Designing a minibinder for an Lrp/AsnC family regulator

The target is an Lrp/AsnC family transcriptional regulator from Mangrovicoccus.

Target sequence: MQTDDTDRRLLRQLQAAPDLAIAELADRANVSAATARRRLERMRAAGLLRGPRAVIDWEALGYRVEVSLRIAIDKTVPGAFDLFLDEARKIPEVTEIQTFLGRVDLRLSVRARDMADYQRLYRDRILALPHMADIEALVRVATVFERESLPL

Starting binder sequence: MSKIFEEILEGFLEGSSVVYPEEELDEIFDALIPAIDYLEEEYENPVFEIREIKHKNGYIQLDLELLNPKKR

Co-folded model of the target and the binder:
Amino acid sequence: MQTDDTDRRLLRQLQAAPDLAIAELADRANVSAATARRRLERMRAAGLLRGPRAVIDWEALGYRVEVSLRIAIDKTVPGAFDLFLDEARKIPEVTEIQTFLGRVDLRLSVRARDMADYQRLYRDRILALPHMADIEALVRVATVFERESLPL
Amino acid sequence: MSKIFEEILEGFLEGSSVVYPEEELDEIFDALIPAIDYLEEEYENPVFEIREIKHKNGYIQLDLELLNPKKR
């Protein structure tokens, strides 16, 4: 998909203020609301614009444990990388997988409610992932006091 | 109180590392849970950080840290 100056003006405004109503976005990009809507819809359909995404305070919802896993894949096993990814994607507590071009290292972002929940997840799902040569975890556990200020 | 529990508590308070055979993984978690619970009673809004490193020699290293401690 090729973009023009109007498309780029819209993207610049959206990047600066992603919550803008379409009318205000259009005004800042100096186009009509109809033009802004049509151009954004076209960019979304082409896969150029892939947002918006909700940013959720998972700690406020009771997910106190945050884990960053660094995993090295056993490069002596053919197809190990793809086999690992297929299984890792099945774990709902894995919220993100980062891969590196030309390397066997991955990083998984994991969320759990508490350490007991993480222990179960680690034992039952993480250690069961195929073809790991090495694993390093950075675990962060926070209090739920911030949730007490939210009406839920 | 187990020896692992006391070492983990001390490790959080000092910001130090502990090392155990990987066969003790369940005992490590069994000690981590009550150590965190104990420190949550002693500190306001504690934040715990645990770096777990599995060494090829069959040991697990835990780097333990209690962030921004504010005693109750």

Every structure and binding effect described here, however plausible, is a computed prediction and has not been measured.

Would E49N, made in the starting binder, be likely to compromise its hold on the target?

Result: Yes, the predicted hold is much weaker. The binder's E49 sits in its second strand and packs against the target's L138, and with asparagine there the model finds no reliable binding pose. Asparagine is shorter and less suited to strands, so it may unsettle this stretch. The starting binder remains the template, the best design so far, on which each variant is built.

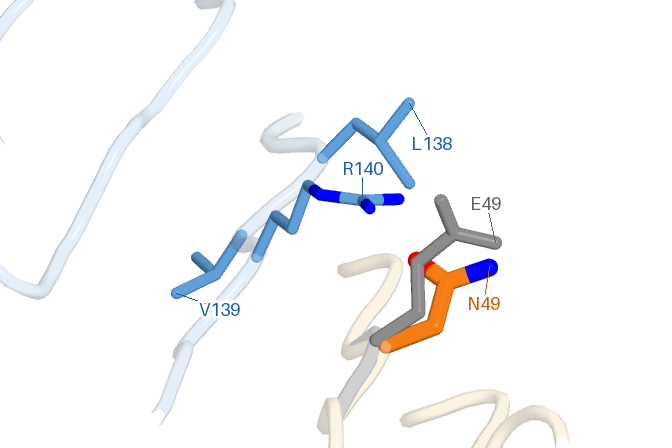
E49N overlaid on the template's pose near the target's L138, V139 and R140, with the old side chain gray, the new one orange and target residues blue. Only one of the repeated predictions is pictured each time, with dashes for its possible hydrogen bonds; the text counts only contacts that most of the models share.

Do I33L, I36T and L67Q together strengthen predicted binding?

Result: No, predicted binding gets far weaker, and no convincing complex forms. In the binder's second helix, I33 packs against the target's M115 and A116, while I36 grazes the target's M115 and V141. The binder's L67, in its third strand, just reaches the target's R140. Making two hydrophobic residues polar could harm the fold as well as the interface, but no single substitution can be blamed.

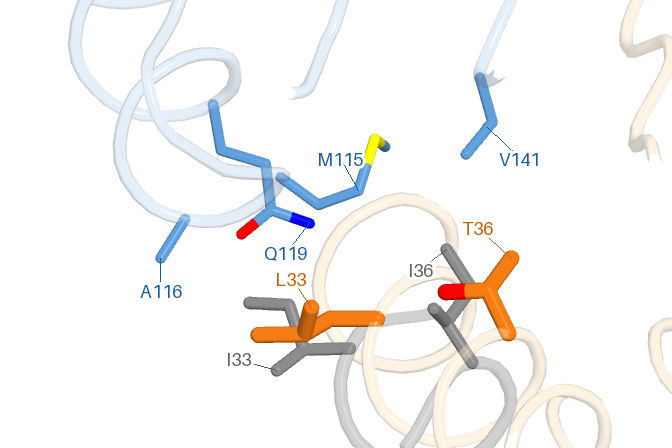
I33L and I36T beside the target's M115, A116, Q119 and V141.

After N45E, does predicted binding go down?

Result: No, it stays about level in the model. The binder's N45 is a loop residue that only brushes the target's T143 and F145, and glutamate still brushes T143. Elsewhere, the binder's K54 stops packing on the target's I135, with no evident cost. The template keeps N45.

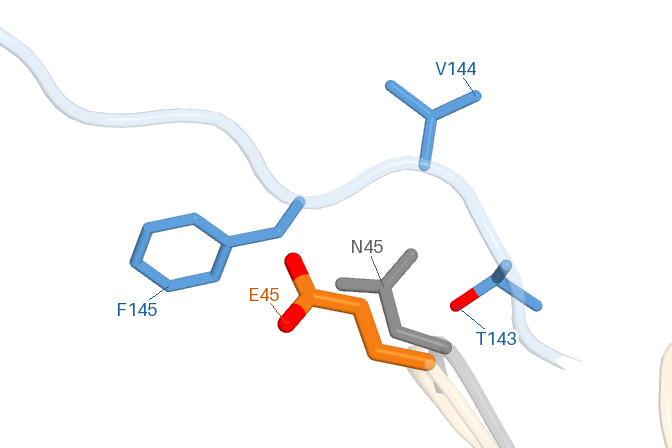
N45E near the target's T143, V144 and F145.

Is E52M predicted to be favourable or unfavourable for binding?

Result: Favourable in the model, and this variant becomes the template. In the binder's second strand, E52 hydrogen bonds to the target's Y122 and pairs its backbone with the target's A137. Methionine gives up the bond to the tyrosine but keeps the pairing, and the binder's I50 now packs against the target's V139. An uncharged side chain may sit more comfortably than a carboxylate beside these largely nonpolar neighbours.

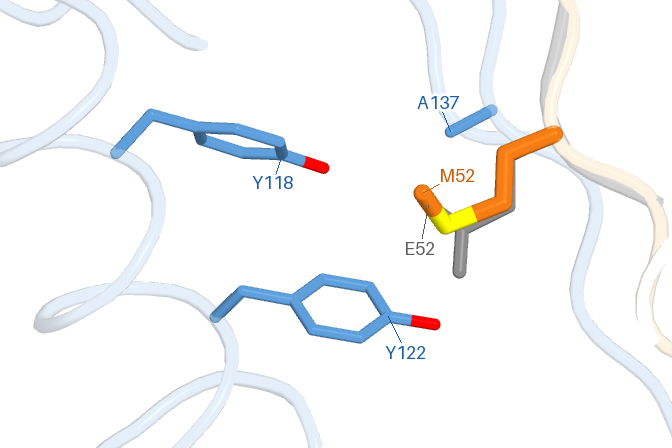
E52M with the target's Y118, Y122 and A137.

Would L32Y be expected to loosen the binder's grip?

Result: Yes, severely, with the model no longer settling on a bound arrangement. The binder's L32 lies in the second helix and makes only light contact with the target's M115. A bulky ring with a hydroxyl may not fit there, which suggests that light contact is no guarantee of spare room.

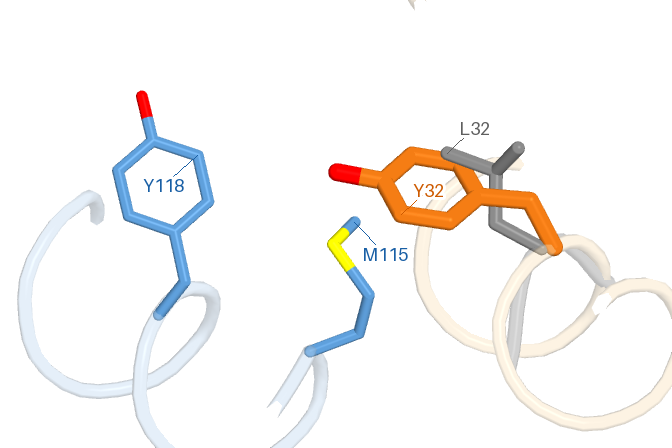
L32Y overlaid on the template's pose, beside the target's M115 and Y118.

Does N45E strengthen predicted binding now that the template carries M52?

Result: No, predicted binding gets much weaker. The binder's loop residue loses its faint contact with the target's T143, while the binder's R51 gains packing against the target's L138. These small shifts do not explain so large a drop, especially as the same substitution looked neutral before.

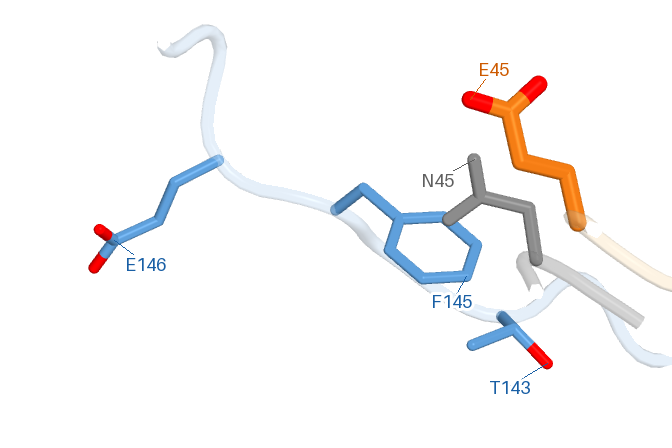
N45E near the target's T143, F145 and E146.

With E44H, does modelled binding fall?

Result: No, it is predicted to stay about the same. Position 44 is in the same binder loop, and neither glutamate nor histidine makes lasting contact with the target. The negative charge here seems dispensable, but the template stays as it is.

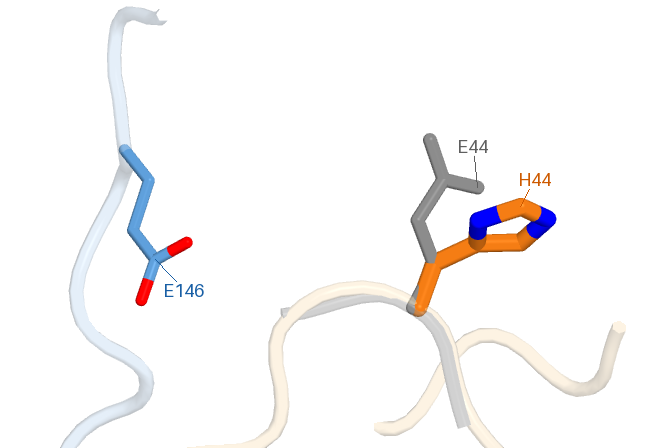
E44H with the target's E146.

Is the pair P34E and H55R favourable or unfavourable for predicted binding?

Result: Favourable in the model, and both substitutions enter the template. In a binder loop, H55 has no stable contact with the target, whereas arginine packs against the target's oppositely charged D134. Position 34, in the second helix, stays off the target with either residue, though removing a proline may steady that helix. The binder also gains packing from L32 to the target's M115 and from K56 to the target's A133, while its K54 leaves the target's I135. This variant alone cannot show which substitution matters.

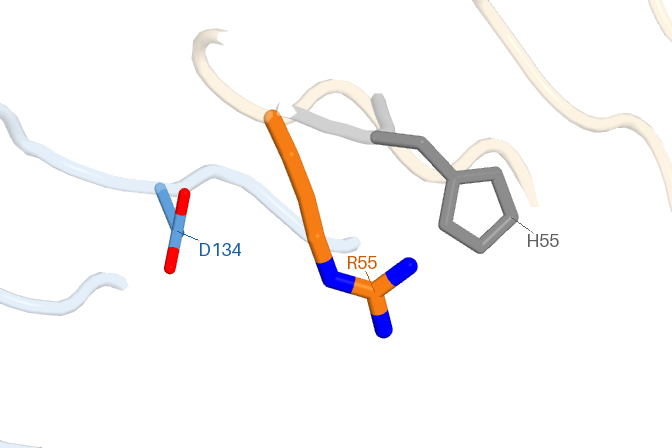
H55R beside the target's D134.

Would L25E, F29H and P46K together be likely to compromise the hold?

Result: Yes, the predicted loss is large. In the binder's second helix, F29 packs among the target's M115, Y118, Q119 and Y122, and histidine retains only Q119 and Y122. Glutamate at binder position 25 packs on the target's Y122, as leucine does, and adds a hydrogen bond to it. Lysine at loop position 46 preserves the backbone hydrogen bond to the target's T143. Meanwhile, the binder's D26 loses its hydrogen bond to the target's Q119 and its salt bridge to the target's R123. A more polar helix face probably suits this patch poorly, though the substitutions are not separated.

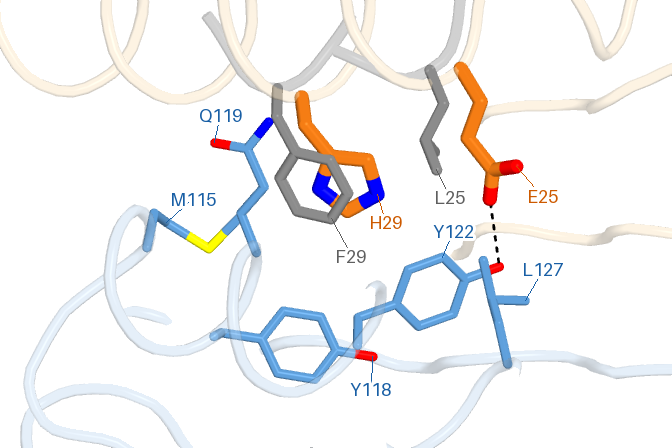
F29H and L25E among the target's M115, Y118, Q119, Y122 and L127.

Do P46D and M52A together strengthen modelled binding?

Result: No, predicted binding is far weaker, and the binder has no dependable pose. In the template, the binder's P46 and M52 make backbone hydrogen bonds to the target's T143 and A137, respectively. Losing proline may loosen the loop, and alanine may leave a gap beside the strand. Either or both could be responsible.

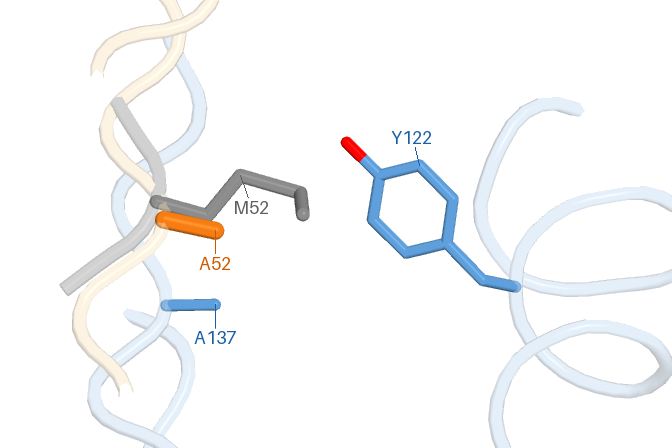
M52A overlaid on the template's pose, near the target's Y122 and A137.

After N45E on the template that includes E34 and R55, does predicted binding go down?

Result: No, it stays level in the model. Here the binder's N45 hydrogen bonds to the target's E146, and glutamate trades that for a glancing contact with the target's T143. The bond appears to be worth little, and the substitution is not carried forward.

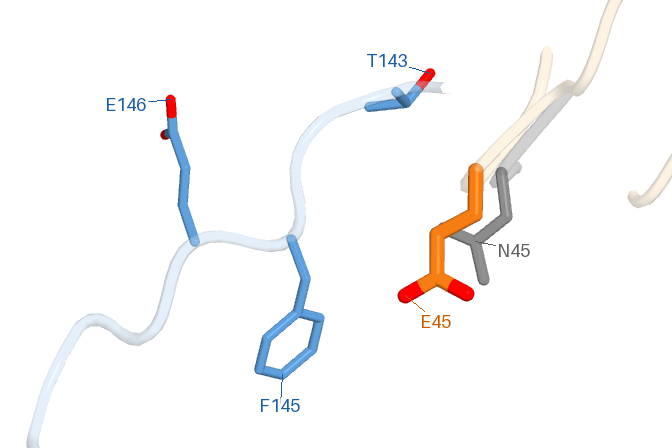
N45E with the target's T143, F145 and E146.

Is the reversal R55H predicted to be favourable or unfavourable?

Result: Neither; it looks neutral in the model. The binder loses its packing from position 55 to the target's D134 and from K56 to the target's A133. In exchange, its E49 packs on the target's R140 and its K54 on the target's I135. Since this variant keeps E34, the earlier gain probably owes more to P34E than to the arginine. The template retains R55.

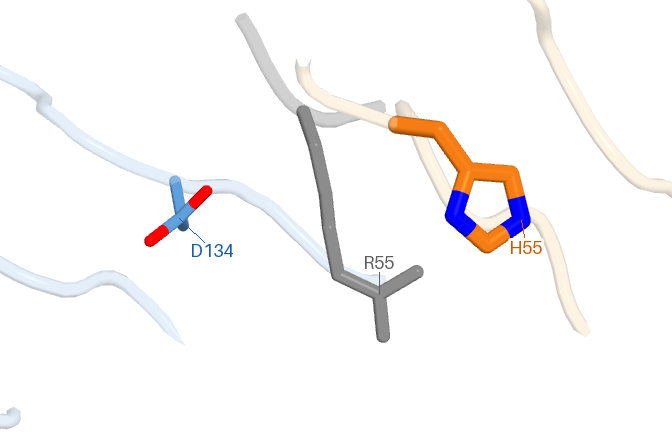
R55H beside the target's D134.

Would Y38E be expected to weaken the binder's hold?

Result: Unlikely; the predicted hold stays about the same. Position 38 is in the binder's second helix, but neither side chain engages the target. A site away from the interface can plausibly accept a charged, helix-friendly residue. The template is unchanged.

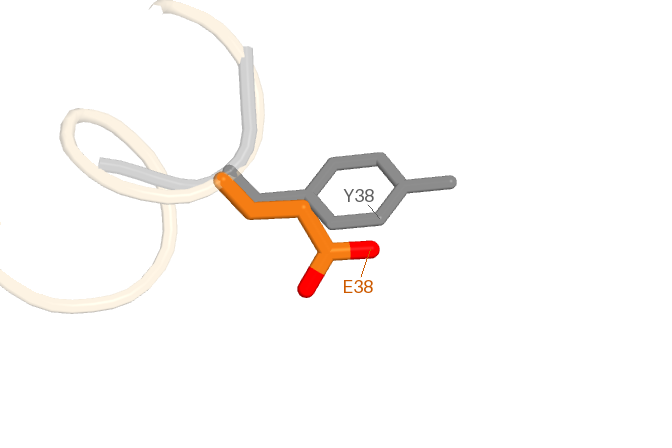
Y38E, with no target residue close enough to be drawn.

Does V47Q strengthen predicted binding?

Result: No, modelled binding stays about the same. Early in the binder's second strand, V47 packs against the target's R140, while glutamine only skims the target's V141. That packing seems to contribute little, and the template keeps valine.

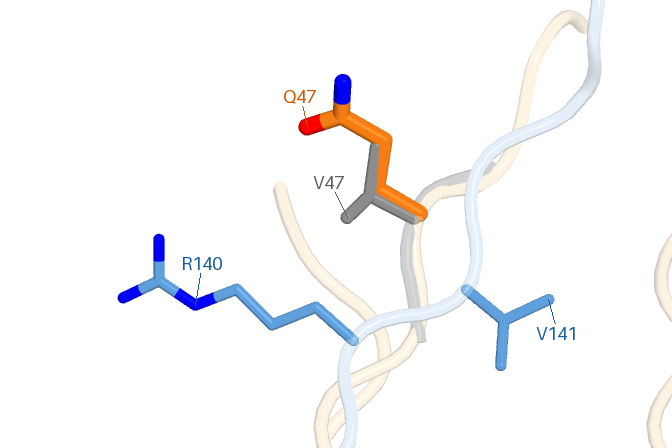
V47Q near the target's R140 and V141.

With F48Y and E49R together, does modelled binding fall?

Result: Yes, the predicted fall is steep. The binder's F48 both packs against the target's V141 and pairs with its backbone. Tyrosine does neither, merely grazing the target's V139 and R140. Next door, the light contact at binder position 49 moves from the target's V139 to L138. The binder's L32 also leaves the target's M115, and its E40 loses a salt bridge to the target's R64. The damage thus reaches both strand and helix, though either substitution could cause it.

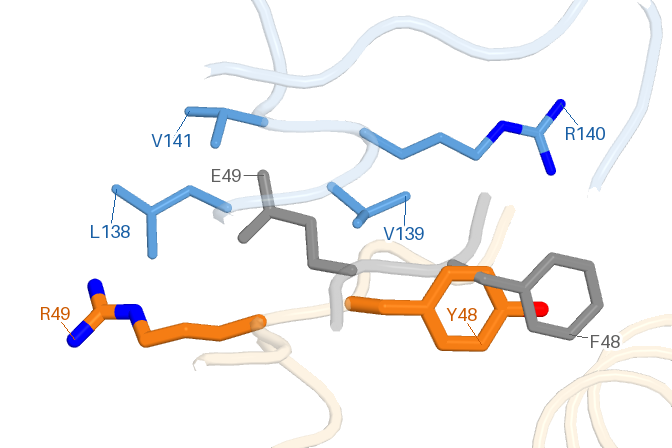
F48Y and E49R along the target's L138, V139, R140 and V141.

Is the combination of E40I, F48Y and M52S favourable or unfavourable for predicted binding?

Result: Strongly unfavourable in the model. Isoleucine at binder position 40, in the second helix, cannot make the salt bridge to the target's R64. The binder's Y48 packs on the target's V141 but again lacks the backbone bond, while S52 keeps its pairing with the target's A137. Packing is also lost from the binder's L32 to the target's M115 and from its V47 to the target's R140. Both F48Y variants fare badly, hinting that the hydroxyl is unwelcome, but neither tests it alone.

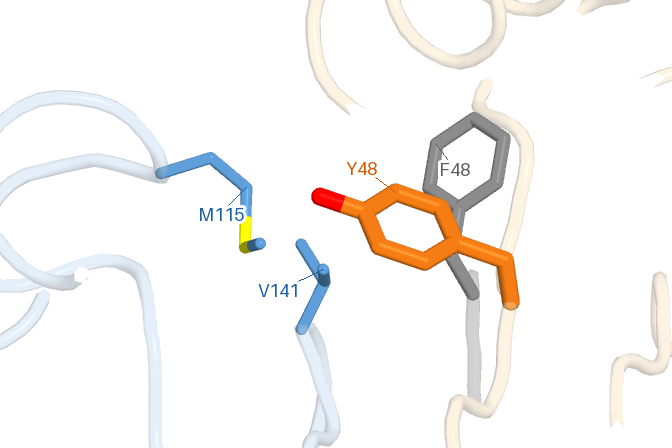
F48Y with the target's M115 and V141.

Would L25W and I50T together be likely to compromise the grip?

Result: Yes, the predicted grip is far weaker, with no trustworthy placement of the binder. In the template, the binder's L25 packs against the target's Y122, and its I50 both pairs with and packs against the target's V139. Tryptophan may crowd the helix contact, while threonine puts a smaller, polar group at a hydrophobic strand contact. Their effects cannot be told apart.

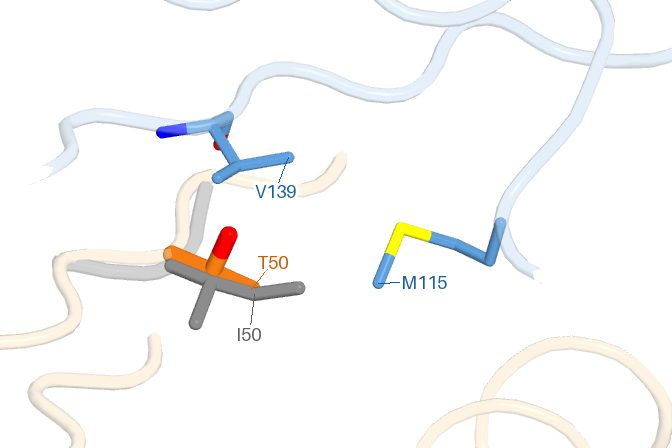
I50T overlaid on the template's pose, near the target's M115 and V139.

Does F29E strengthen modelled binding?

Result: No, predicted binding gets much weaker, and the model cannot place the binder with confidence. This substitution alone removes the ring that nestles among the target's M115, Y118, Q119 and Y122. Burying a carboxylate there is probably costly. Together with the variant containing F29H, it suggests a need for a large nonpolar side chain.

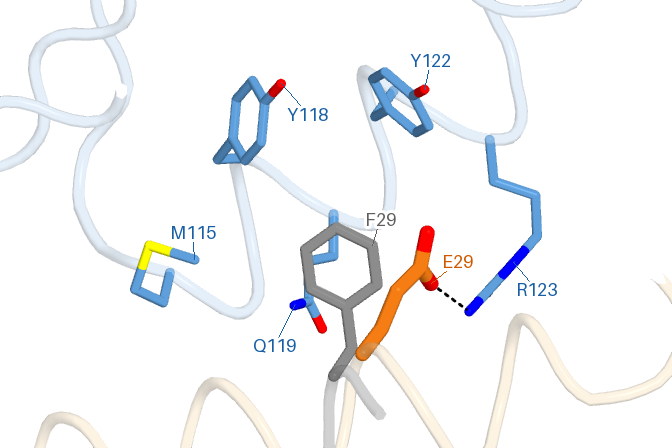
F29E among the target's M115, Y118, Q119, Y122 and R123.

After Y38E, N45E and M52W together, does predicted binding go down?

Result: No, it goes up in the model, and all three are kept. The binder's W52 preserves the backbone pairing with the target's A137, packs against the target's A137 and Y122, and hydrogen bonds to that tyrosine. The binder's E38 stays off the target, and E45 swaps the bond to the target's E146 for a light touch on T143. The binder's K54 regains packing on the target's I135, while its R51 stops packing on the target's E136. Y38E and N45E each look neutral on this template, so tryptophan is the likeliest source of the gain, though it is not tested alone.

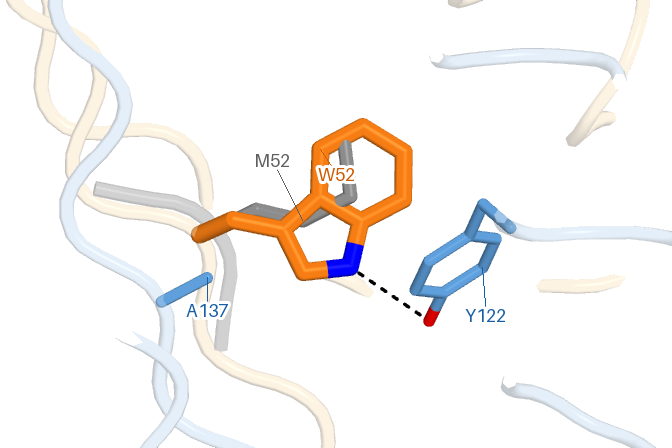
M52W beside the target's Y122 and A137.

This last variant is the best design overall, with a confidently modelled interface and far better predicted binding than the start. It carries P34E, Y38E, N45E, E52W and H55R.

Final binder sequence: MSKIFEEILEGFLEGSSVVYPEEELDEIFDALIEAIDELEEEYEEPVFEIRWIKRKNGYIQLDLELLNPKKR

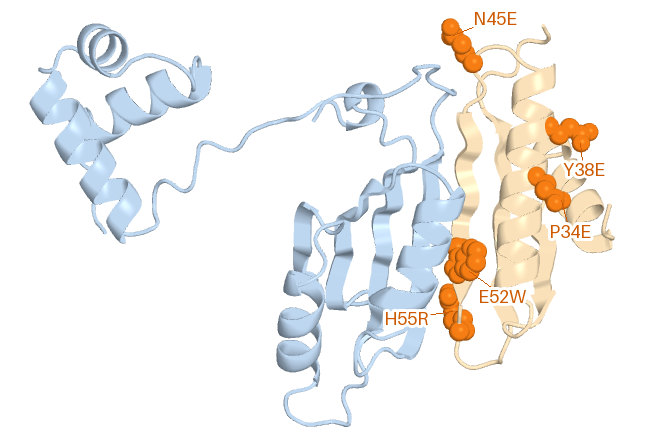
The whole final complex, with the target pale blue, the binder pale orange and side chains that differ from the start shown as orange spheres.

For this target, the predictions favour a binder that lays a hydrophobic helix face against one patch and pairs a strand alongside it. On the binder's helix, F29 is central, supported by L25, L32 and I33, and together they cover the target's M115, A116, Y118, Q119 and Y122. Acidic D26 and E40 flank them, forming salt bridges to the target's R123 and R64. An unbroken helix, without proline at position 34, also appears helpful.

On the strand, the binder's F48, I50, W52 and K54 pair with the backbone of the target's V141, V139, A137 and I135, and the binder's R51 forms a salt bridge to the target's E136. The predictions favour keeping binder positions 48 and 50 hydrophobic and giving position 52 a large uncharged side chain, with tryptophan offering both packing and a hydrogen bond.

The clearest things to avoid in the binder are a negative charge at 29, tyrosine at 32 and asparagine at 49. Tyrosine at 48 and small residues at 52 are suspect, but appear only in combinations. Binder positions 38, 44, 47 and 55 tolerate the substitutions tried, and 45 usually does, so the predictions leave the most freedom there.